Student: Which surface of the target, a KEOPS complex subunit, does this 87-residue minibinder cover?

The target sequence: MMGKATISIIWKGPKDRAEALLAAISPDDPEDFKAELIEGEEYAQLRISLDGSGLGQSRSSVDDILACLSAAESGMDSID

The starting binder: SNYYRRKFTLNGALARLRVRRTKDGFLATIIARAGANEDDDDEEEDEPGRPSITATITLTNASSDAEFYEFIDFMTSLALRPLALLQ

Predicted starting complex, target first:
């Protein structure tokens, strides 16, 4: 089996948006990935981490996370 | 080759990909920022109000040149995703 992958994704930006993004990607089970929000007063970091059992599985997992973030951002911009 | 760098742009957003060998495998970092230009790369800290995405992927139990180029290809195909999010 190909090597083991460790993946970290950090989104940084306004606190309100980070909170909405966390809500959009944290519906269910931490078995797929862990998400943590580190808040400041106006800004925050949304930190996502996961392990992959190879490049293919890792790509699928990362693509799913980024697609969820993209959908959440599009929804927020539309509701304004 | 022990190191690979590439810049990607999409409508005013910039991403930098860096891939290097480590003791146990490979490390890749994608740093994407909205509204950035090339001179702002590596300028350190986050600017308030400018969203950014950093993706870091560590692969272990890999060492050959063939594996290195495969990892680079994988990271290259992935790098456009963060840029799209910053539109």
């Amino acid at each position: 089996m190909m090597g083991k992958a460790t993946i970290s994704i950090i989104w940084k930006g306004p606190k309100d948006r980070a909170e909405a993004l966390l809500a959009a990607i944290s519906p269910d089970d931490p078995e797929d990935f862990k998400a943590e929000l580190i808040e400041g007063e106006e800004y925050a970091q949304l930190r996502i981490s996961l392990d992959g059992s190879g490049l293919g599985q890792s790509r699928s997992s990362v693509d799913d996370i980024l697609a969820c973030l993209s959908a959440a951002e599009s929804g927020m911009d539309s509701i304004d | 080759s022990n190191y690979y760098r590439r810049k990607f742009t999409l409508n005013g957003a910039l991403a930098r990909l860096r891939v290097r060998r480590t003791k146990d495998g490979f490390l890749a970092t994608i740093i994407a920022r909205a509204g950035a230009n090339e001179d702002d790369d590596d300028e350190e800290e986050d600017e308030p109000g400018r969203p950014s995405i950093t993706a870091t992927i560590t692969l272990t139990n890999a060492s050959s040149d063939a594996e290195f180029y495969e990892f680079i290809d994988f990271m290259t195909s992935l790098a456009l995703r963060p840029l799209a999010l910053l539109q």

Tutor: It covers an exposed strand edge and the neighbouring helix. The binder's fourth strand pairs backbone to backbone with target Lys4 through Lys12, while its helix lies along target Leu55 through Ser70. All structures and binding effects here come from computation, not measurement.

Student: Each round edits the parent sequence, the best binder so far. What does Leu78Ile do in the helix?

Tutor: It is predicted to be tolerated, but without a gain the parent sequence stays. Leucine rests against target Val62 and Leu66, whereas isoleucine only grazes target Arg59, Val62 and Asp63. Binder Phe74 picks up target Ser58, which may compensate.

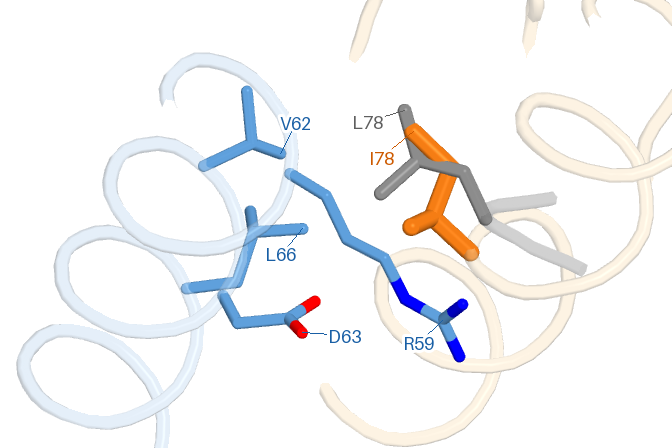
Leu78Ile near target Arg59, Val62, Asp63 and Leu66, with the old side chain gray, the new one orange and target residues blue. Dashes in these pictures mark polar contacts in a single prediction; only those that persist from model to model count as bonds in the text.

Student: And Pro51Val with Arg81Tyr?

Tutor: Predicted affinity holds level. The loop valine settles against target Trp11, which proline only brushed. In the helix, tyrosine still meets target Asp63 and Leu66 but cannot form arginine's salt bridge to Asp63. The edits could be neutral individually or cancel out.

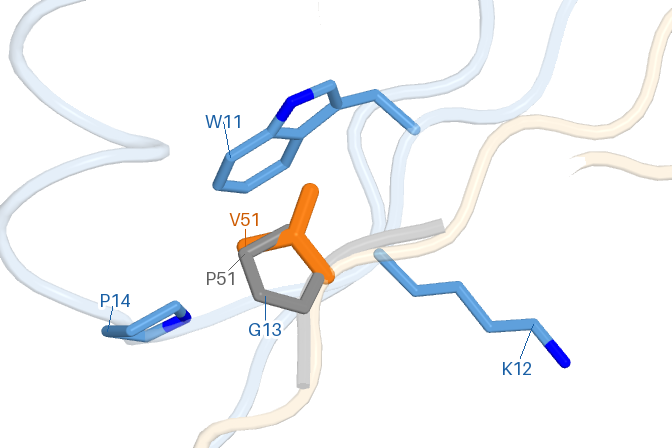
Pro51Val beside target Trp11, Lys12 and Pro14.

Student: What about Phe74Tyr with Leu78Gly?

Tutor: Predicted affinity falls. Tyrosine keeps the ring's contacts with target Leu55 and Arg59 and adds a hydrogen bond to the latter's backbone. Glycine gives up leucine's packing against target Val62 and Leu66, and salt bridges to target Lys12 and Asp63 disappear. Glycine may leave a cavity and loosen the helix, though neither edit is tested alone.

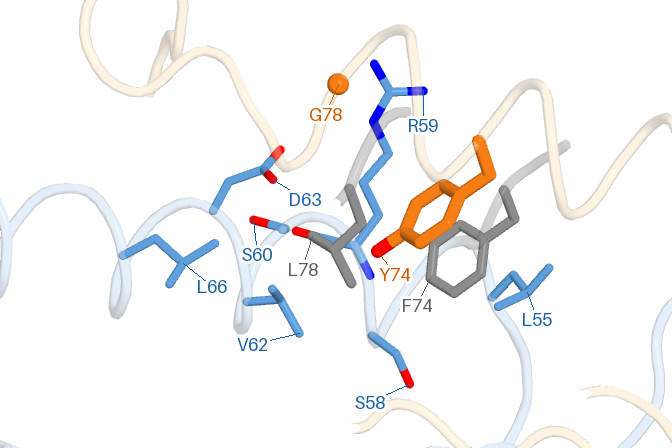
Phe74Tyr and Leu78Gly facing target Leu55, Arg59, Val62 and Leu66.

Student: How does Ile53Leu fare in the pairing strand?

Tutor: The binder is about as likely to bind, by the model. The side chain shifts from target Trp11 to Ile9, apparently trading one hydrophobic contact for a comparable one.

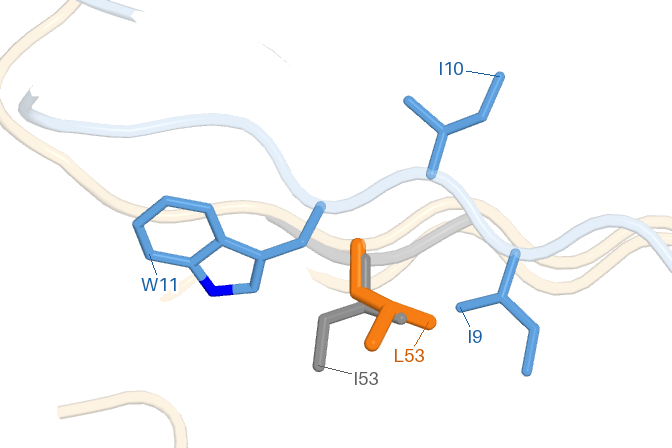
Ile53Leu alongside target Ile9, Ile10 and Trp11.

Student: And Glu47Asp with Pro48Ala, in the loop before that strand?

Tutor: The pair is predicted to be tolerated. Neither acid at binder position 47 has a lasting partner, and alanine leans on target Tyr43 as proline did. Binder Asp46 loses its salt bridge to target Lys12 at no evident cost.

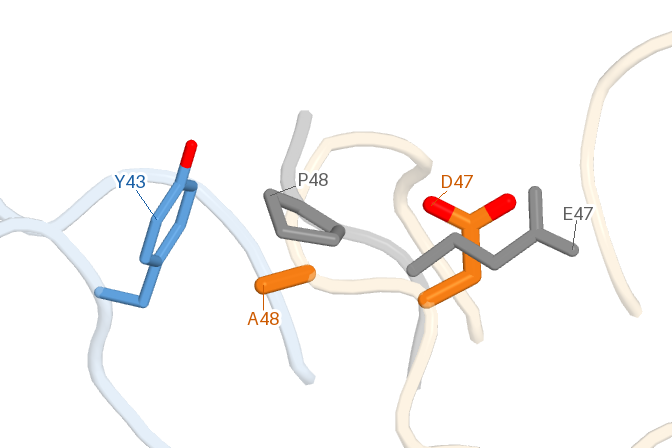
Pro48Ala and Glu47Asp with target Tyr43.

Student: What does Arg50Leu do in the same loop?

Tutor: Predicted affinity hardly moves. Both side chains merely skim target Lys12, so leucine seems to find little surface to bury itself against.

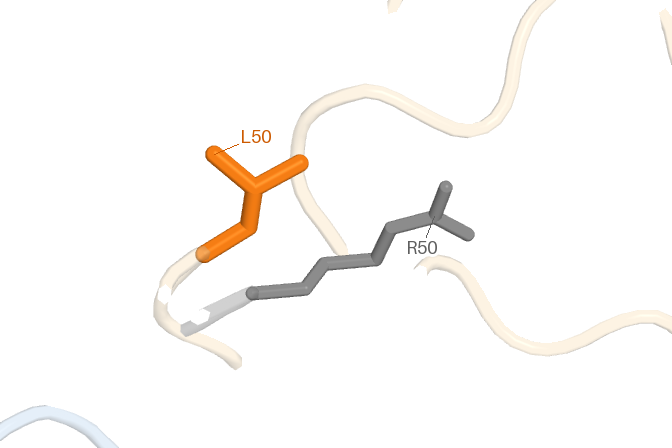
Arg50Leu, with no target residue near enough to draw.

Student: Back on the strand, what about Leu59Gln?

Tutor: That edit is predicted to be damaging. Leucine sits against target Ala5, while glutamine makes only glancing contacts with target Met2 through Ala5 and Leu55. Binder Glu70 also loses target Met2 and Leu55. A flexible polar amide probably suits this largely nonpolar corner poorly.

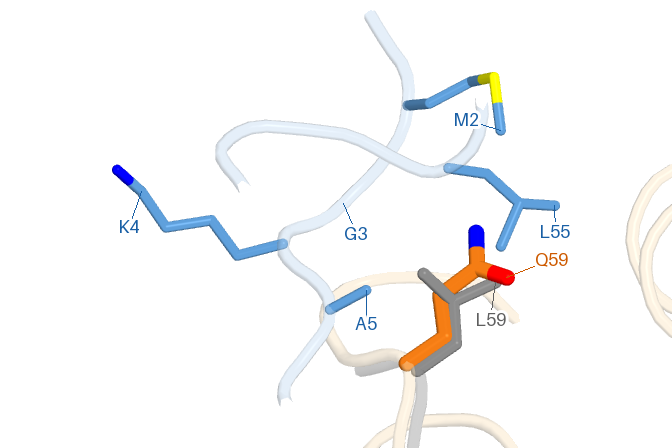
Leu59Gln among target Met2, Gly3, Lys4, Ala5 and Leu55.

Student: What happens with Leu10Lys and Thr60Pro together?

Tutor: The design is less likely to bind, by the model. Thr60 hydrogen-bonds to the backbone of target Lys4; proline, lacking both an amide hydrogen and a hydroxyl, just rests against it. That plausibly frays the strand pairing. Binder position 10 has no steady target contact either way, but lysine there could disturb the fold.

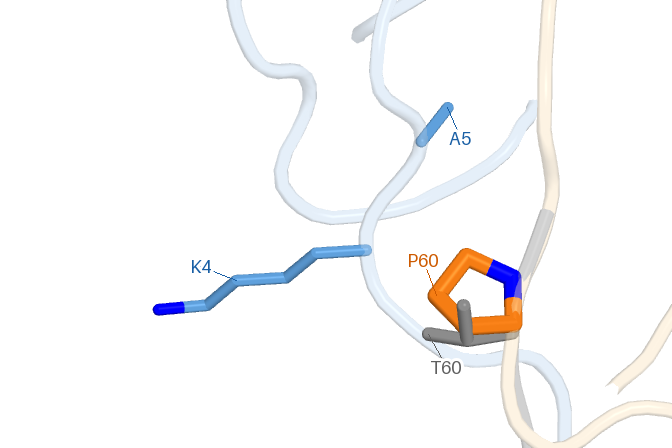
Thr60Pro next to target Lys4 and Ala5.

Student: And Leu59Glu?

Tutor: Predicted affinity falls. Packing against target Ala5 gives way to faint contacts with target Gly3, Lys4, Ala5 and Leu55. A carboxylate is costly to take out of water, and no salt bridge with Lys4 appears to repay it.

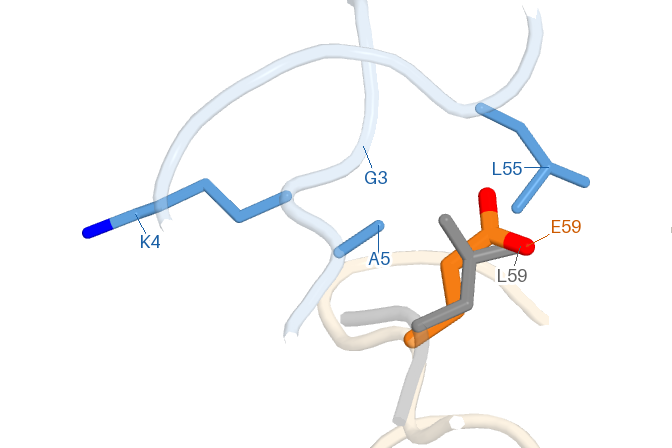
Leu59Glu near target Gly3, Lys4, Ala5 and Leu55.

Student: What about the opposite charge, Leu59Lys?

Tutor: It too is predicted to be damaging. Lysine only brushes target Lys4, Ala5 and Leu55. Since both charges and a neutral amide all lose, the likely problem is lost nonpolar packing.

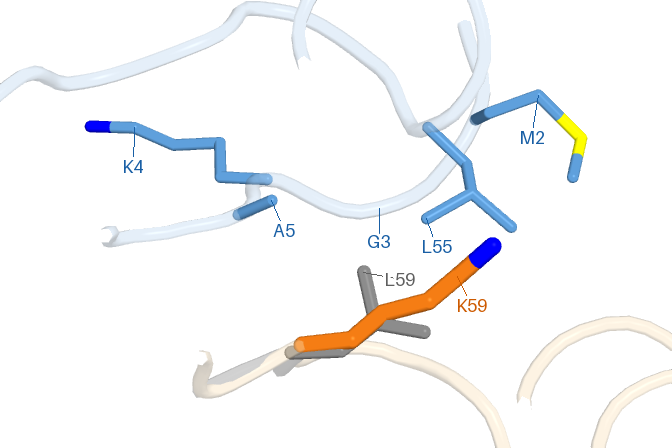
Leu59Lys with target Lys4, Ala5 and Leu55.

Student: How does Leu78Lys do in the helix?

Tutor: Predicted affinity falls sharply. Lysine lies against target Arg59 and Asp63 instead of the hydrophobic Val62 and Leu66, and binder Arg81 loses its salt bridge to Asp63. The edit probably both uncovers a greasy patch and crowds positive charges together.

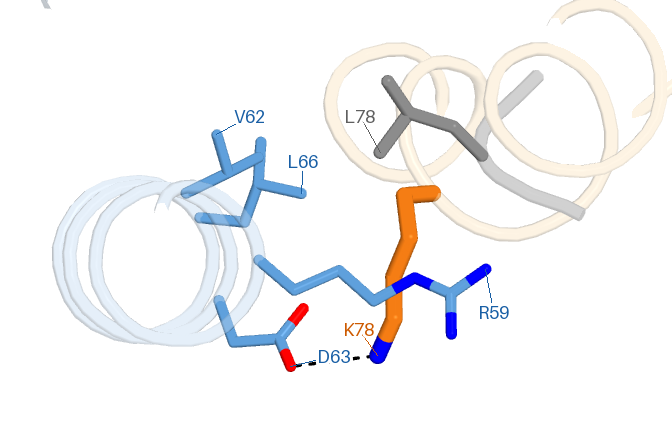
Leu78Lys opposite target Arg59, Val62, Asp63 and Leu66.

Student: And Thr56Leu, midway along the strand?

Tutor: By the model, binding becomes less likely. The backbone hydrogen bond to target Ser8 survives, and only binder Glu70's contact with target Leu55 is lost, so the contacts explain little. Threonine's beta-branched shape favors strands, which may matter here.

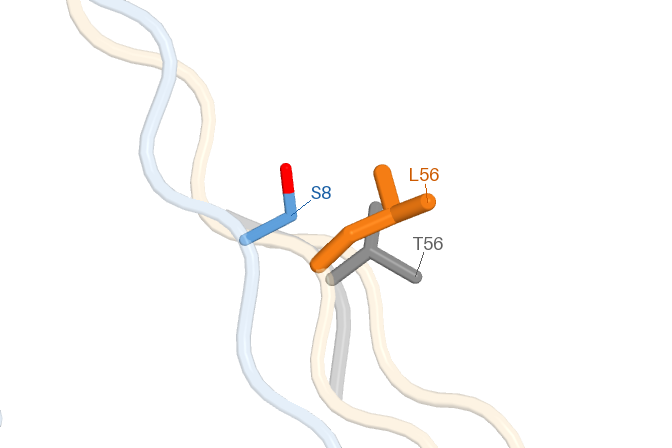
Thr56Leu across from target Ser8.

Student: What comes of Glu70Val with Leu78Ser?

Tutor: Together these helix edits are predicted to be damaging. Valine keeps target Met2 but loses Leu55. Small, polar serine lets go of target Val62 and Leu66 and scarcely reaches Arg59 and Asp63. That fits a need for hydrophobic bulk at binder position 78, although valine may share the blame.

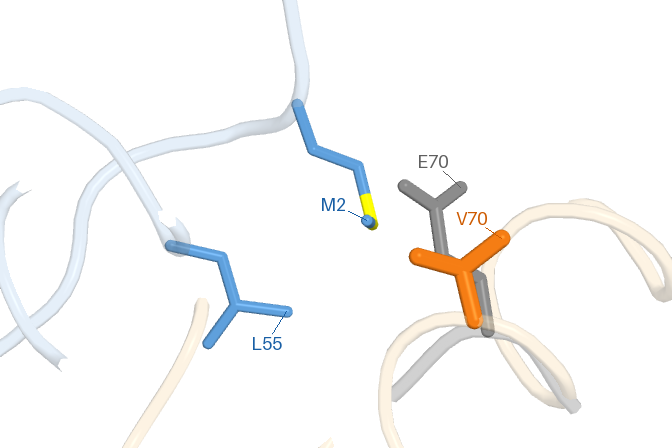
Glu70Val beside target Met2 and Leu55.

Student: In the loop, what about Asp46Glu with Pro48Met?

Tutor: Predicted affinity is essentially unchanged. Glutamate drops the salt bridge to target Lys12, and methionine replaces proline's packing against target Tyr43 with a hydrogen bond from its own backbone. This loop seems able to rearrange cheaply.

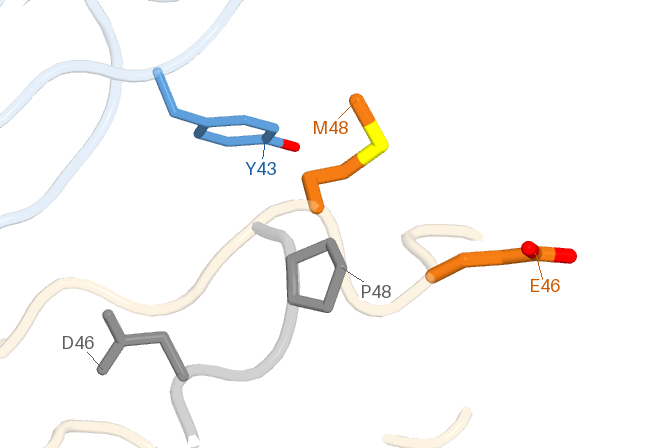
Pro48Met and Asp46Glu near target Tyr43, with the old binder laid onto the new pose.

Student: And Arg50Lys?

Tutor: It is predicted to be tolerated. The positive charge remains, as does the marginal contact with target Lys12. Binder Asp46's salt bridge and binder Glu70's contact with target Met2 lapse without apparent penalty.

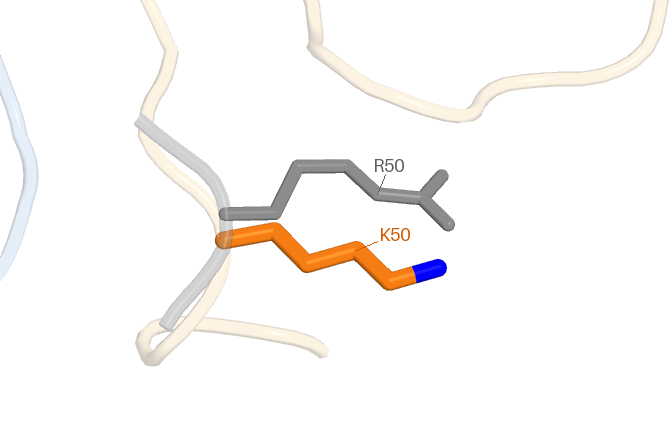
Arg50Lys, with no target residue within drawing range.

Student: What does Leu59Phe do?

Tutor: The model finds binding about equally likely. The ring keeps target Ala5 and also reaches target Met1, Gly3, Lys4, Gly54 and Leu55. There appears to be room for an aromatic group, though wider contact alone brings no clear gain.

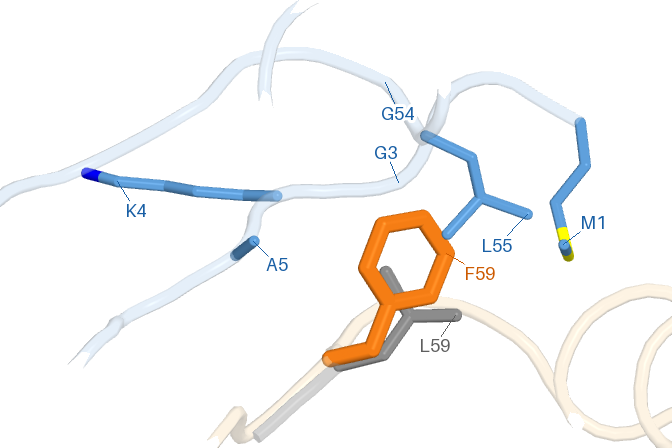
Leu59Phe amid target Met1, Gly3, Lys4, Ala5, Gly54 and Leu55.

Student: How about Asp46Asn?

Tutor: Predicted affinity stays put, so the parent sequence is still the starting one. The neutral amide loses the salt bridge to target Lys12 and no other contact changes, the cleanest sign that this pairing contributes little.

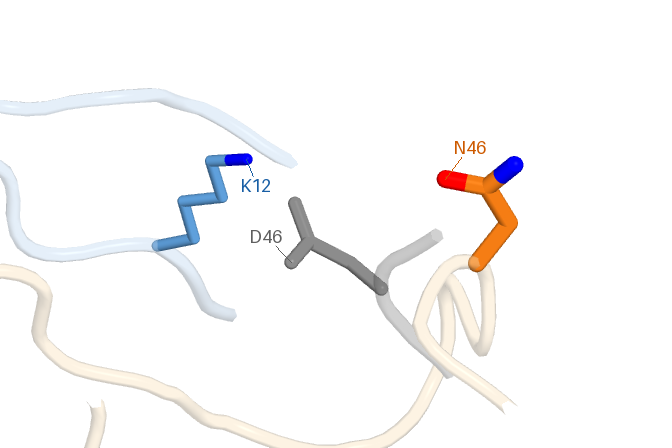
Asp46Asn with target Lys12.

Student: What about the round with Ala13Ser and Pro82Asn?

Tutor: Predicted affinity rises, and both edits enter the parent sequence. Binder position 13, in the second strand, has no steady target contact before or after. Asn82 lightly touches target Leu66, where proline had no lasting partner. Binder Asp73 gains a salt bridge to target Arg59, while binder Leu78 loses target Val62. Proline interrupts helical hydrogen bonding, so replacing it may let the helix settle differently, but neither edit is isolated.

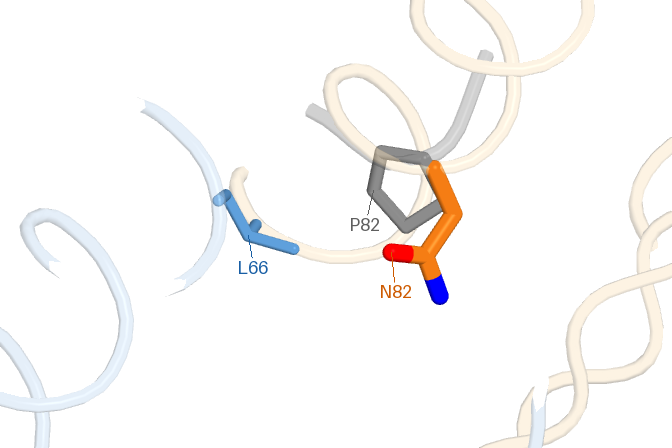
Pro82Asn near target Leu66.

Student: And Leu59Tyr on that new parent sequence?

Tutor: It is predicted to be advantageous and is kept. Beyond leucine's contact with target Ala5, tyrosine lies against target Gly3, Lys4, Gly54 and Leu55 and hydrogen-bonds to the Leu55 backbone, though binder Phe74 loses that residue. The ring probably supplies packing that the flexible polar side chains lacked, while the hydroxyl finds a partner. Phenylalanine was tried on the earlier parent sequence, so the hydroxyl's share is uncertain.

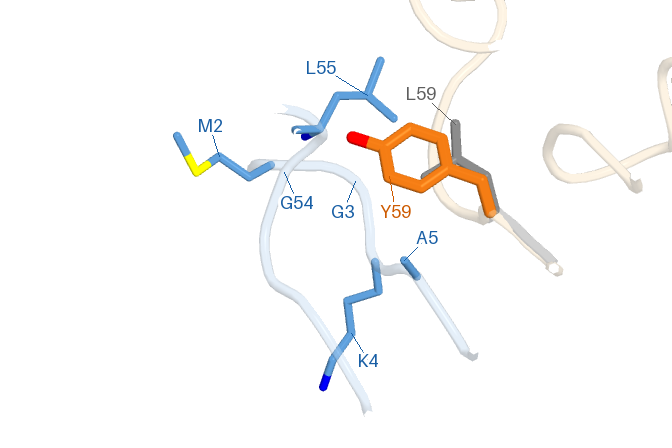
Leu59Tyr among target Gly3, Lys4, Ala5, Gly54 and Leu55.

Student: Which design comes out best overall?

Tutor: The one carrying Ala13Ser, Leu59Tyr and Pro82Asn. By the model it is far more likely to bind than the start, and its interface is predicted with confidence.

Its sequence: SNYYRRKFTLNGSLARLRVRRTKDGFLATIIARAGANEDDDDEEEDEPGRPSITATITYTNASSDAEFYEFIDFMTSLALRNLALLQ

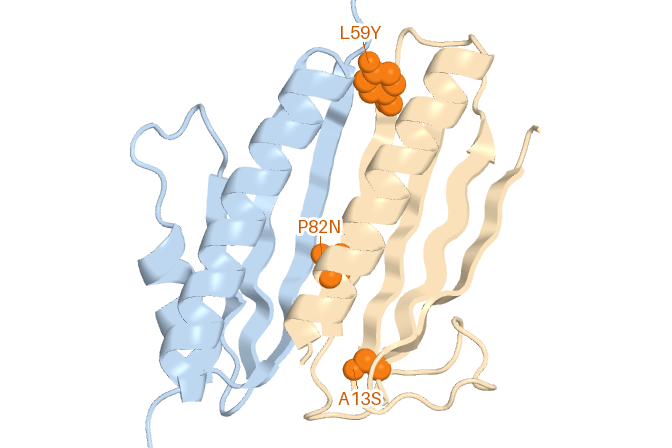
The final complex, target pale blue and binder pale orange, with side chains changed from the start as orange spheres.

Student: So what does this target want from a binder?

Tutor: The predictions favor a strand whose Ser52, Thr54, Thr56, Thr58 and Thr60 pair with the target's backbone, while binder Ile53, Ala55 and Ile57 cover target Trp11, Ile9 and Ile7. Binder position 59 needs a nonpolar body, and does best as tyrosine reaching the backbone of target Leu55.

Along the helix, they favor hydrophobic packing flanked by complementary charges. Binder Glu70 and Phe71 meet target Leu55, binder Phe74 covers target Ser58, Arg59 and Val62, and binder Leu85 meets target Leu69 and Ser70. Binder Asp73 and Arg81 form salt bridges with target Arg59 and Asp63. Binder position 78 is best left as leucine or isoleucine, even though it is not among the final design's firm contacts, and Asn82 with Ser13 is preferred to the original pair.

The predictions argue against glutamine, glutamate or lysine at binder position 59, leucine at 56 and especially lysine at 78. Paired edits also cast doubt on glycine or serine at 78 and proline at 60. The binder loop from 46 to 51 accepts every edit tried, with no predicted gain.